Side-chain replacements in a nanobody against a Methylobacterium DUF6894 protein

The target was a DUF6894 domain-containing protein from Methylobacterium, or possibly one domain of it: MPTRLYRFHCTDGHDLVVDLRGRRVPTLALVRLHAERVALELMLHGTRLDWSAWHVEVYDADGWSVMTKAFTDVRYDRRVAHDGGDAPWR

The starting binder was a nanobody (VHH): EVQLLESGGGLVQPGGSLRLSCAASGFTFSSHDMSWVRQAPGKGPEWVSGISYDGSDTYYADSVKGRFTISRDNSKNTLYLQMNSLRAEDTAVYYCARAQRTGYWYILSYRGQGTLVTVSS

A model of the two together, with the target as the first chain:
């Protein structure tokens, strides 16, 4: 599958974390998983304690918003990771 | 106590030019990277441009590269955005922001009221 460039910016409407580099991703399903990973990385490595107003805004290479993902909808979900040992690696 | 006051917006025809200013106070301006962010009505914030604390590095979103120029005057605590060849899609409220680069994370805070740029025939 050909990859496309997406940028994964994060915001609470007052602060903005800019994805200067972007990431090439082949499918929208993987775009969703990378948006979740970006949110988790920011929450893990950031100094902020409250992320409840934060979202990932995903833009394609033409500048169109293709996905919004609230940080409150991103969590370690037992239903996703371990269903018999064949989870997608990220 | 950090204050960022944007100015210079207005109504302009397509192809026209505007120069935005941002007066900074309440912090050591020359120690902080700075950025411009814009927000069109009903849309999320869009990063426009960034500049390092000493002005040695500048960065532009693809949508504005070649048309906009960011600059700063640390002796006047002022950030500028020169906007040329304006298009209807440049219509937005423009905010200045303090920026911080940590690895490849580029983090901004925008708190001013912004300045409205309207590009219309």
């Amino acid at each position: 599958m050909p990859t496309r460039l997406y940028r994964f910016h994060c915001t609470d409407g007052h602060d903005l974390v800019v994805d200067l580099r972007g990431r090439r991703v082949p499918t929208l399903a993987l775009v969703r998983l990378h948006a979740e990973r970006v949110a988790l990385e920011l929450m893990l490595h950031g100094t902020r304690l409250d992320w409840s107003a934060w979202h990932v805004e995903v833009y394609d290479a033409d500048g169109w918003s293709v996905m919004t993902k609230a940080f409150t909808d991103v969590r370690y979900d037992r239903r996703v990771a371990h269903d018999g040992g064949d989870a997608p690696w990220r | 106590e950090v204050q960022l006051l944007e100015s210079g917006g207005g109504l302009v025809q397509p192809g026209g030019s505007l120069r935005l200013s941002c007066a900074a106070s309440g912090f050591t301006f020359s120690s902080h990277d700075m950025s411009w962010v814009r927000q069109a009505p009903g849309k999320g914030p869009e990063w426009v441009s960034g500049i390092s604390y000493d002005g040695s590095d500048t960065y532009y979103a693809d949508s504005v590269k070649g048309r906009f120029t960011i600059s700063r005057d640390n002796s006047k605590n002022t950030l500028y955005l020169q906007m040329n060849s304006l298009r209807a899609e440049d219509t937005a409220v423009y905010y200045c922001a303090r920026a911080q680069r940590t690895g490849y994370w580029y983090i901004l805070s925008y708190r001013g009221q912004g300045t409205l740029v309207t590009v219309s025939s």

The site centred on the target strand from D15 to D19 and its flanking loops. The nanobody's CDR3 loop lay alongside, with Y106, L108 and Y110 making main-chain hydrogen bonds to target V18, L16 and H14, respectively. Binder W105 rested against target V17 and the helix residue V38, while framework V37, P45 and W47 covered target T11, L16, V18 and L20. Numbering is sequential along each chain and follows no antibody scheme. All structures and outcomes here were computed, not measured. Each candidate was built on the best design so far, the incumbent, and compared with it.

The first candidate combined W105S and L108F, and predicted affinity was about unchanged. Serine only grazed target V17 and gave up V38, while phenylalanine kept the main-chain bond to target L16 but leaned on V18. The nanobody shifted, trading framework contacts with target T11, L16 and V18 for contacts between its K43 and target D62, G63 and W64. The starting design remained the incumbent.

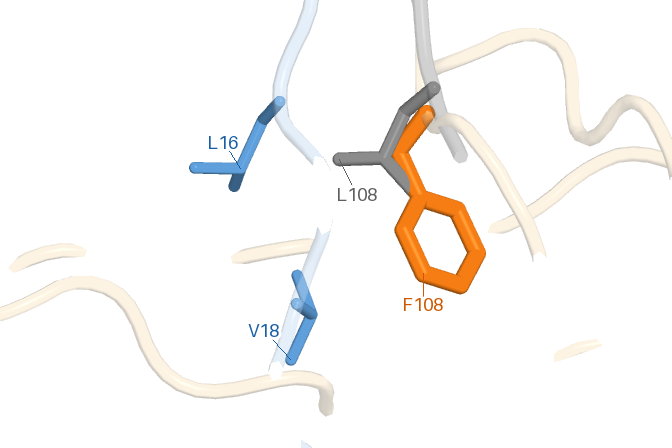
L108F beside target L16 and V18, with the old side chain gray, the new one orange and target residues blue. Only one of the repeated predictions is pictured each time, with dashes for its possible hydrogen bonds; the discussion ignores those that don't recur across predictions.

With Y104D and Y106L, predicted binding was stronger, and both were carried forward. Leucine preserved the tyrosine's main-chain bond to target V18 and its packing against V18 and L20, while D104 only brushed the target. Binder V37 and I107 lost their packing. An aliphatic side chain may suit the V18 and L20 patch, but the contacts did not clearly explain the gain or assign it to either replacement.

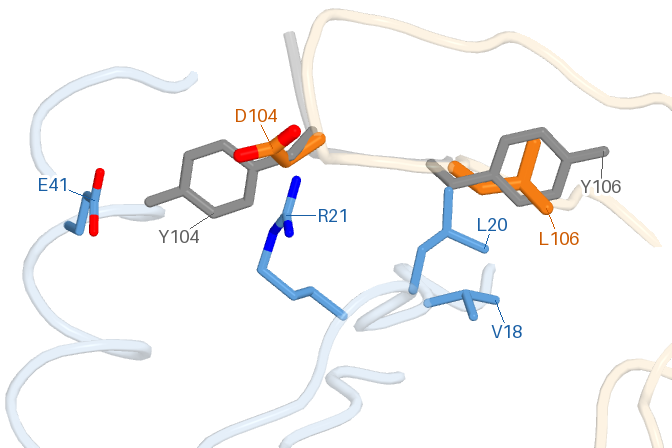
Y104D and Y106L with target V18, L20, R21 and E41.

W105D left predicted affinity about level and was not kept. In this incumbent the tryptophan packed only against target V17, which aspartate also reached, so the large ring apparently contributed little in that arrangement.

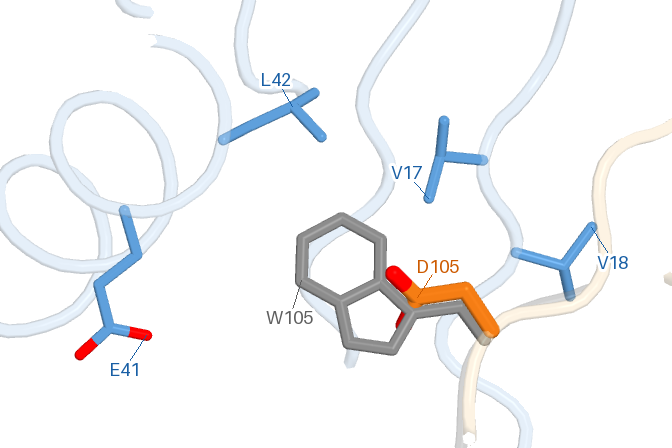
W105D near target V17, V18, E41 and L42.

Pairing D104M with L106I made no appreciable difference to predicted binding. Methionine reached target W89, and the backbone of binder P45 gained a hydrogen bond to target H9. Isoleucine held the main-chain bond to target V18 but packed only against L20. Gains and losses may have cancelled, and the incumbent stayed.

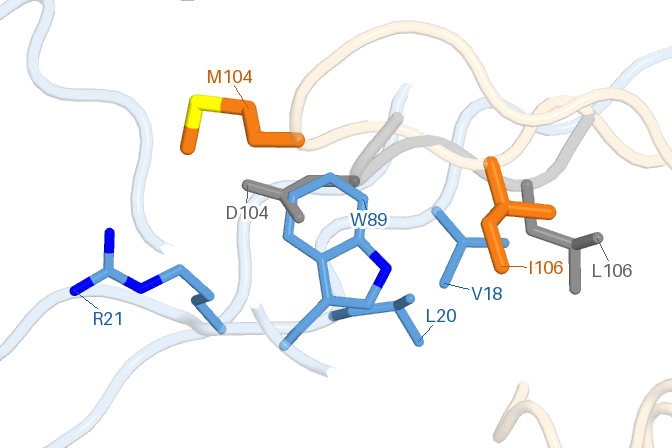
D104M and L106I with target V18, L20, R21 and W89.

The candidate carrying D104W roughly matched the incumbent in predicted affinity and was set aside. Where aspartate had made only glancing contacts, tryptophan lay against target R21 and formed a main-chain bond with L20. The closer fit brought no evident benefit.

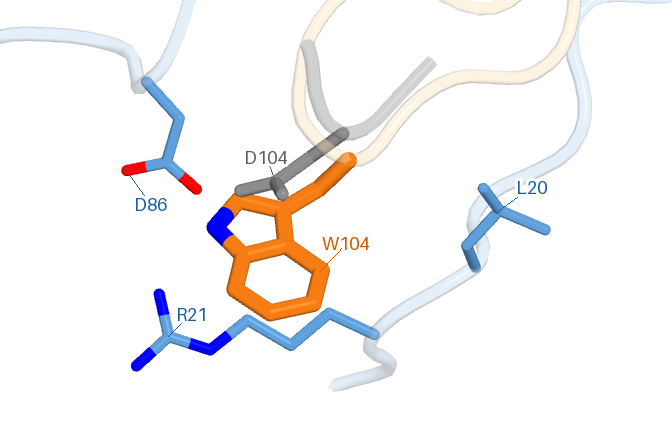
D104W beside target L20, R21 and D86.

After Y110R, predicted binding was much the same, so tyrosine stayed. Its main-chain bond to target H14 gave way to hydrogen bonds from arginine to the backbone of G13 and H14, plausibly an even exchange on this loop.

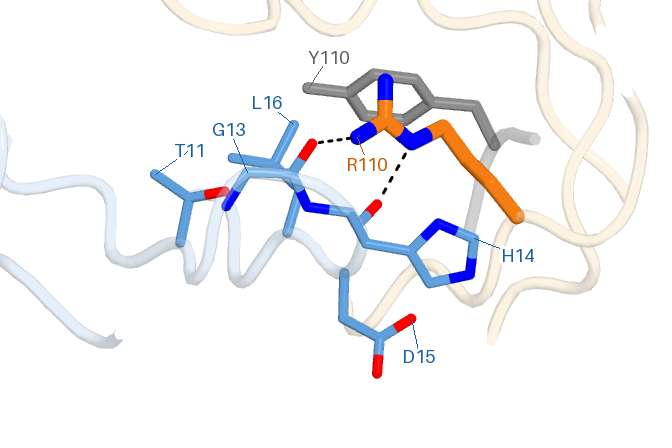
Y110R with target T11, G13, H14, D15 and L16.

I107L came together with L108W, and predicted affinity decreased. Position 107 skimmed target L16 and V17 with either side chain. Tryptophan kept the main-chain bond and packing at target L16 but lost leucine's contact with V18, and binder R111 lost its salt bridge to target D15. The indole may have been awkward so close to the paired backbones, though its effect was not isolated. The pair was dropped.

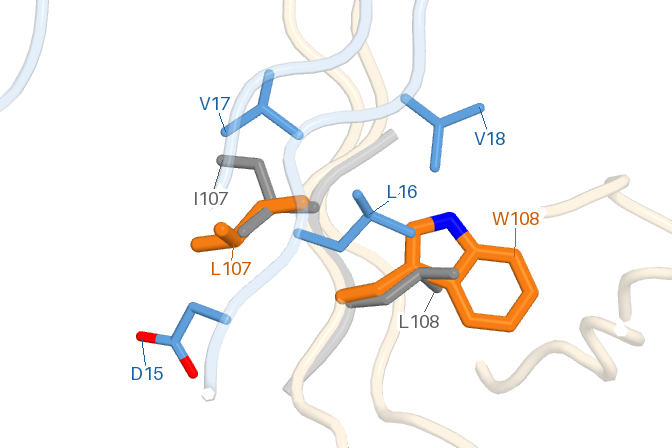
I107L and L108W along target D15, L16, V17 and V18.

Combining L106I with L108W gave weaker predicted binding, and neither was kept. Position 106 lost its main-chain bond to target V18 and its packing against V18 and L20. W108 now leaned on target V18, and binder I107 met target D15. Since isoleucine had preserved that bond in an earlier candidate, the disruption probably reflected the tryptophan or the combination.

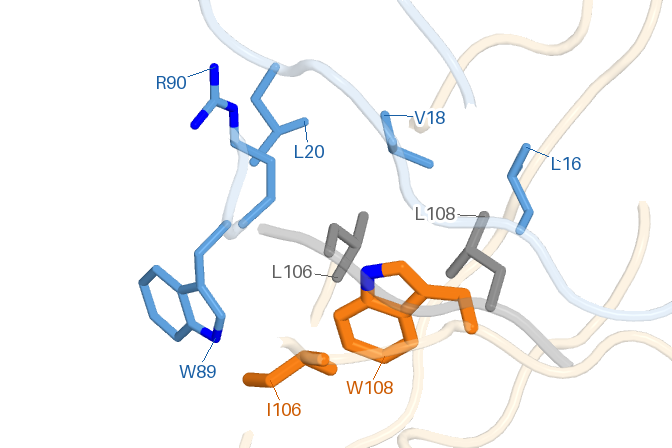
L106I and L108W with target L16, V18, L20, W89 and R90.

S109Y and Y110Q together increased predicted affinity and gave a new incumbent. The local contacts did not explain why: position 109 lost its hydrogen bond to target D15, binder R111 lost its salt bridge there, and the backbone of position 110 bonded to D15 in place of H14. Farther along CDR3, however, D104 now had a main-chain bond to target L20 and a salt bridge to R21, and W105 lay against target V17, V18, D19 and V38. The pair may have helped the loop settle more closely.

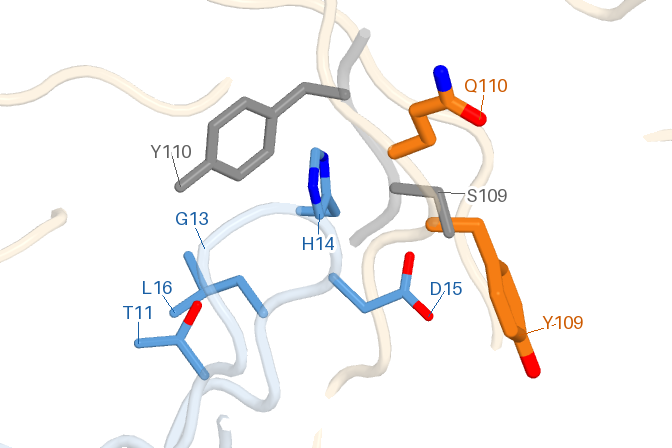
S109Y and Y110Q near target T11, G13, H14, D15 and L16.

With D104W and W105H, predicted affinity decreased, leaving the incumbent in place. W104 retained the main-chain bond to target L20 and the packing against R21 but could not form the salt bridge. Histidine kept target V17 and D19 and reached W89, while losing V18 and V38. Either the lost charge pair or the reduced hydrophobic cover could have been responsible.

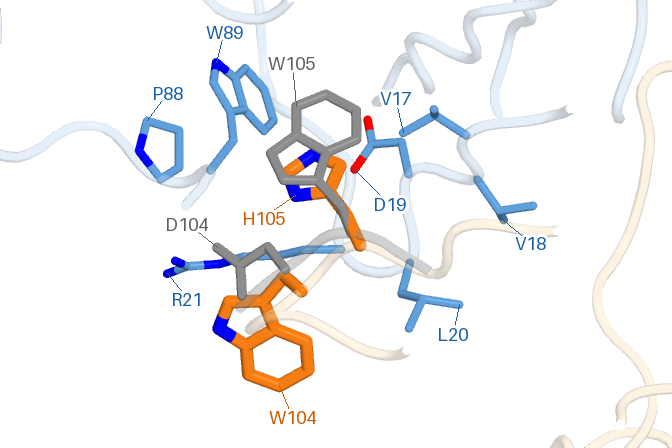
D104W and W105H with target V17 through R21, P88 and W89.

I107Y had little effect on predicted binding and was not adopted. Isoleucine had scarcely reached target L16, whereas tyrosine packed against D15 and V17 and hydrogen-bonded to D15 and R48. Such polar contacts may only repay the cost of displacing water.

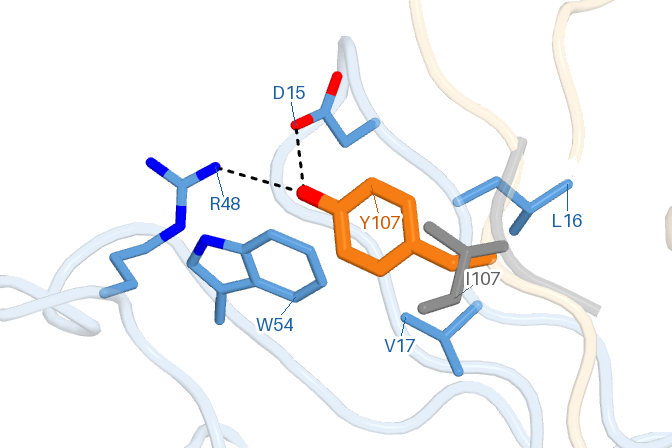
I107Y among target D15, L16, V17, R48 and W54.

For W105Q, predicted binding was weaker, and tryptophan was retained. Glutamine touched target V17 but lost V18, D19 and V38. This single replacement suggested that the broad indole had become useful once it sat across both strand and helix.

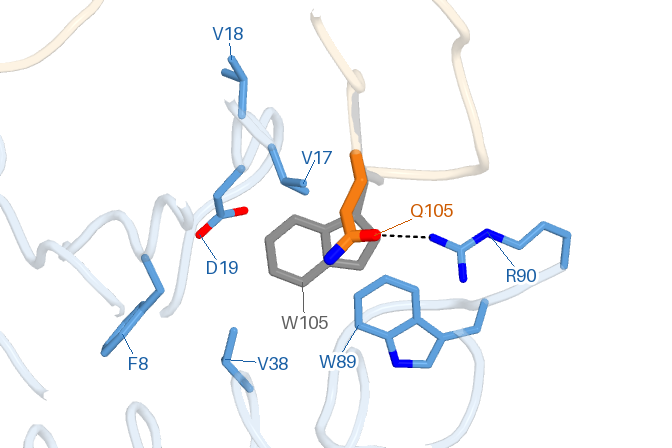
W105Q with target F8, V17, V18, D19, V38, W89 and R90.

L108V produced a large increase in predicted affinity and was carried forward. Valine kept the main-chain bond and packing at target L16 while giving up V18. The nanobody moved: its K43 left target D62, G63 and W64, its V37 met target L16, and its P45 settled against target T11 and G13. Valine is shorter than leucine and, being beta-branched, favors an extended backbone, so it may have steadied the strand while making room for the framework.

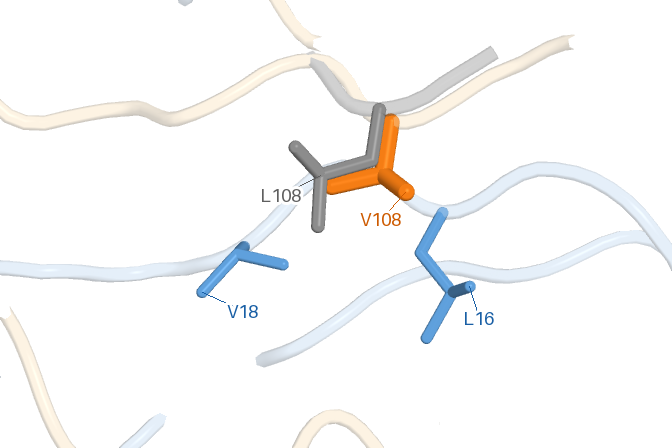
L108V beside target L16 and V18.

The candidate with W105P and Y109R showed far weaker predicted binding and was discarded. Position 109 remained at the fringe of target D15. The incumbent's tryptophan had spanned target V17, V18, D19, V38 and P88, of which proline kept only V17, and proline's ring may also have constrained the loop. Binder V37 and P45 lost their contacts as K43 swung back to target D62 and G63.

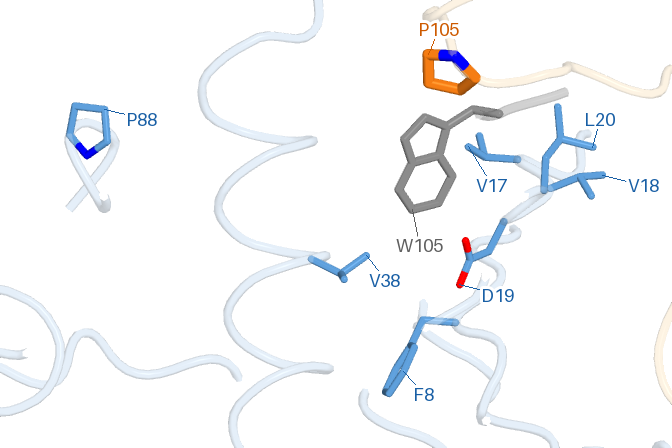
W105P with target F8, V17 through L20, V38 and P88.

When R101F was paired with W105L, predicted affinity decreased sharply, and the incumbent stood. Both side chains at 101 lay against target L20, but leucine at 105 reached only V17. The nanobody again exchanged its V37 and P45 contacts for those of K43. Hydrophobicity alone seemed insufficient at 105, although R101F may have shared in the loss.

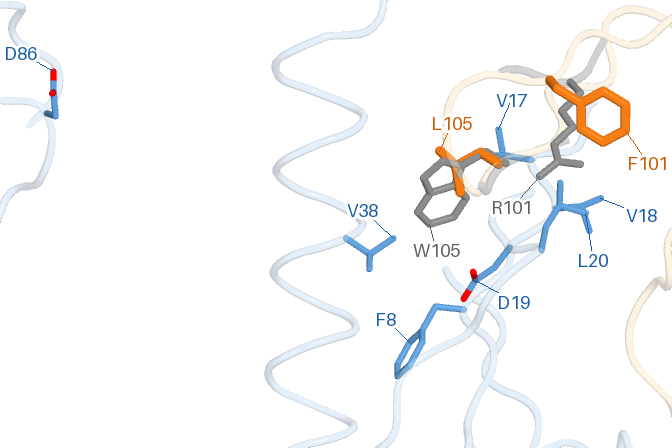
R101F and W105L near target F8, V17 through L20, V38 and D86.

D104Y with W105R weakened predicted binding and was not retained. Tyrosine held the main-chain bond to target L20 and the packing against R21, without the salt bridge. Arginine formed a salt bridge to target E41 but preserved only V17 of the tryptophan's packing partners, and binder P45 lost target T11. The new charge pair apparently could not cover those losses.

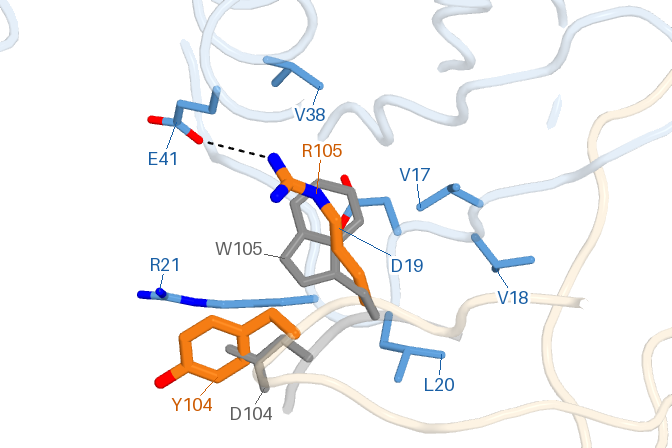
D104Y and W105R with target V17 through R21, V38 and E41.

Y59F in the binder's CDR2, together with D104E, left predicted affinity essentially unchanged, and neither was kept. Phenylalanine lay against target L20 as tyrosine had. Glutamate retained the main-chain bond to target L20 and contact with R21 but lost the salt bridge, while binder T102 gained a hydrogen bond to the backbone of target P88. The salt bridge therefore looked dispensable, or at least replaceable.

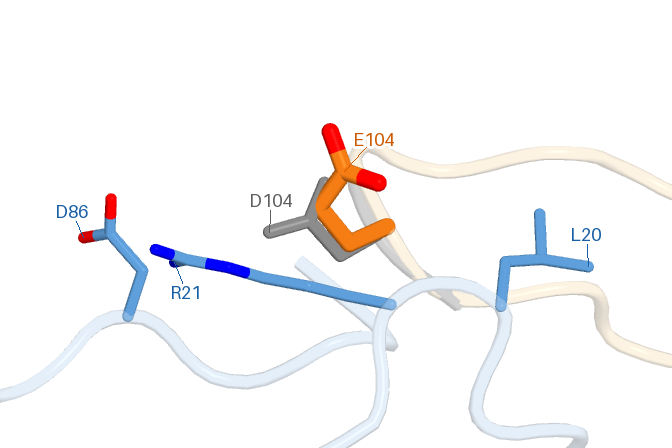
D104E beside target L20, R21 and D86.

W105D, made on this incumbent, greatly decreased predicted affinity and was rejected. Aspartate packed only against target V17 and placed its negative charge near D19. The binder's V37 and P45 contacts again gave way to those of K43. The same replacement had been neutral earlier, probably because the tryptophan then had much less contact to lose.

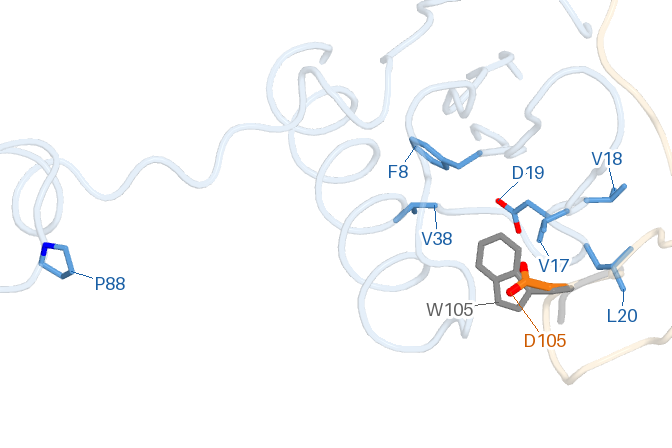
W105D with target F8, V17 through L20, V38 and P88.

The best design overall was the one produced by L108V, which also carried Y104D, Y106L, S109Y and Y110Q. Its predicted binding was far stronger than that of the start, and its interface was modelled with confidence.

Its sequence was: EVQLLESGGGLVQPGGSLRLSCAASGFTFSSHDMSWVRQAPGKGPEWVSGISYDGSDTYYADSVKGRFTISRDNSKNTLYLQMNSLRAEDTAVYYCARAQRTGDWLIVYQRGQGTLVTVSS

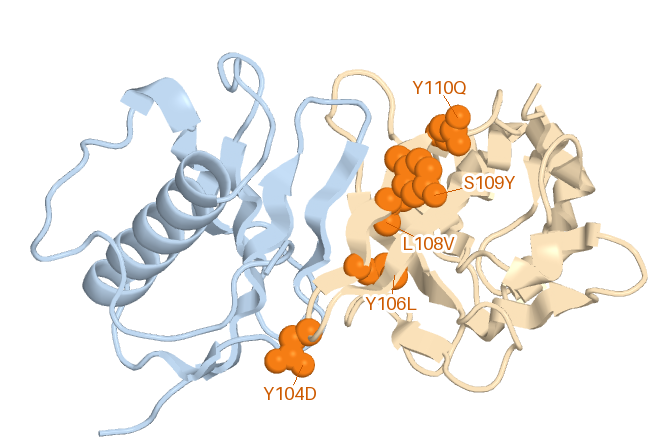
The whole final complex, with the target pale blue, the binder pale orange and side chains that differ from the start as orange spheres.

The predictions favored a CDR3 that paired with the target strand, with the backbones of binder 104, 106 and 108 bonded to target L20, V18 and L16. The clearest side-chain preferences were a compact valine at 108 and a broad tryptophan at 105, lying over target V17 to D19, V38 and P88. Leucine at 106 suited the hydrophobic patch at target V18 and L20, and framework V37, P45 and W47 completed the cover from target T11 to L20. Position 104 accepted several chemistries, Y109 and Q110 were favored as a pair without a clear direct role, and extra hydrogen bonds at 107 earned nothing. The predictions argued against tryptophan at 108, present only in candidates that fared worse, and against removing a well-seated W105, particularly for an acidic side chain next to target D19.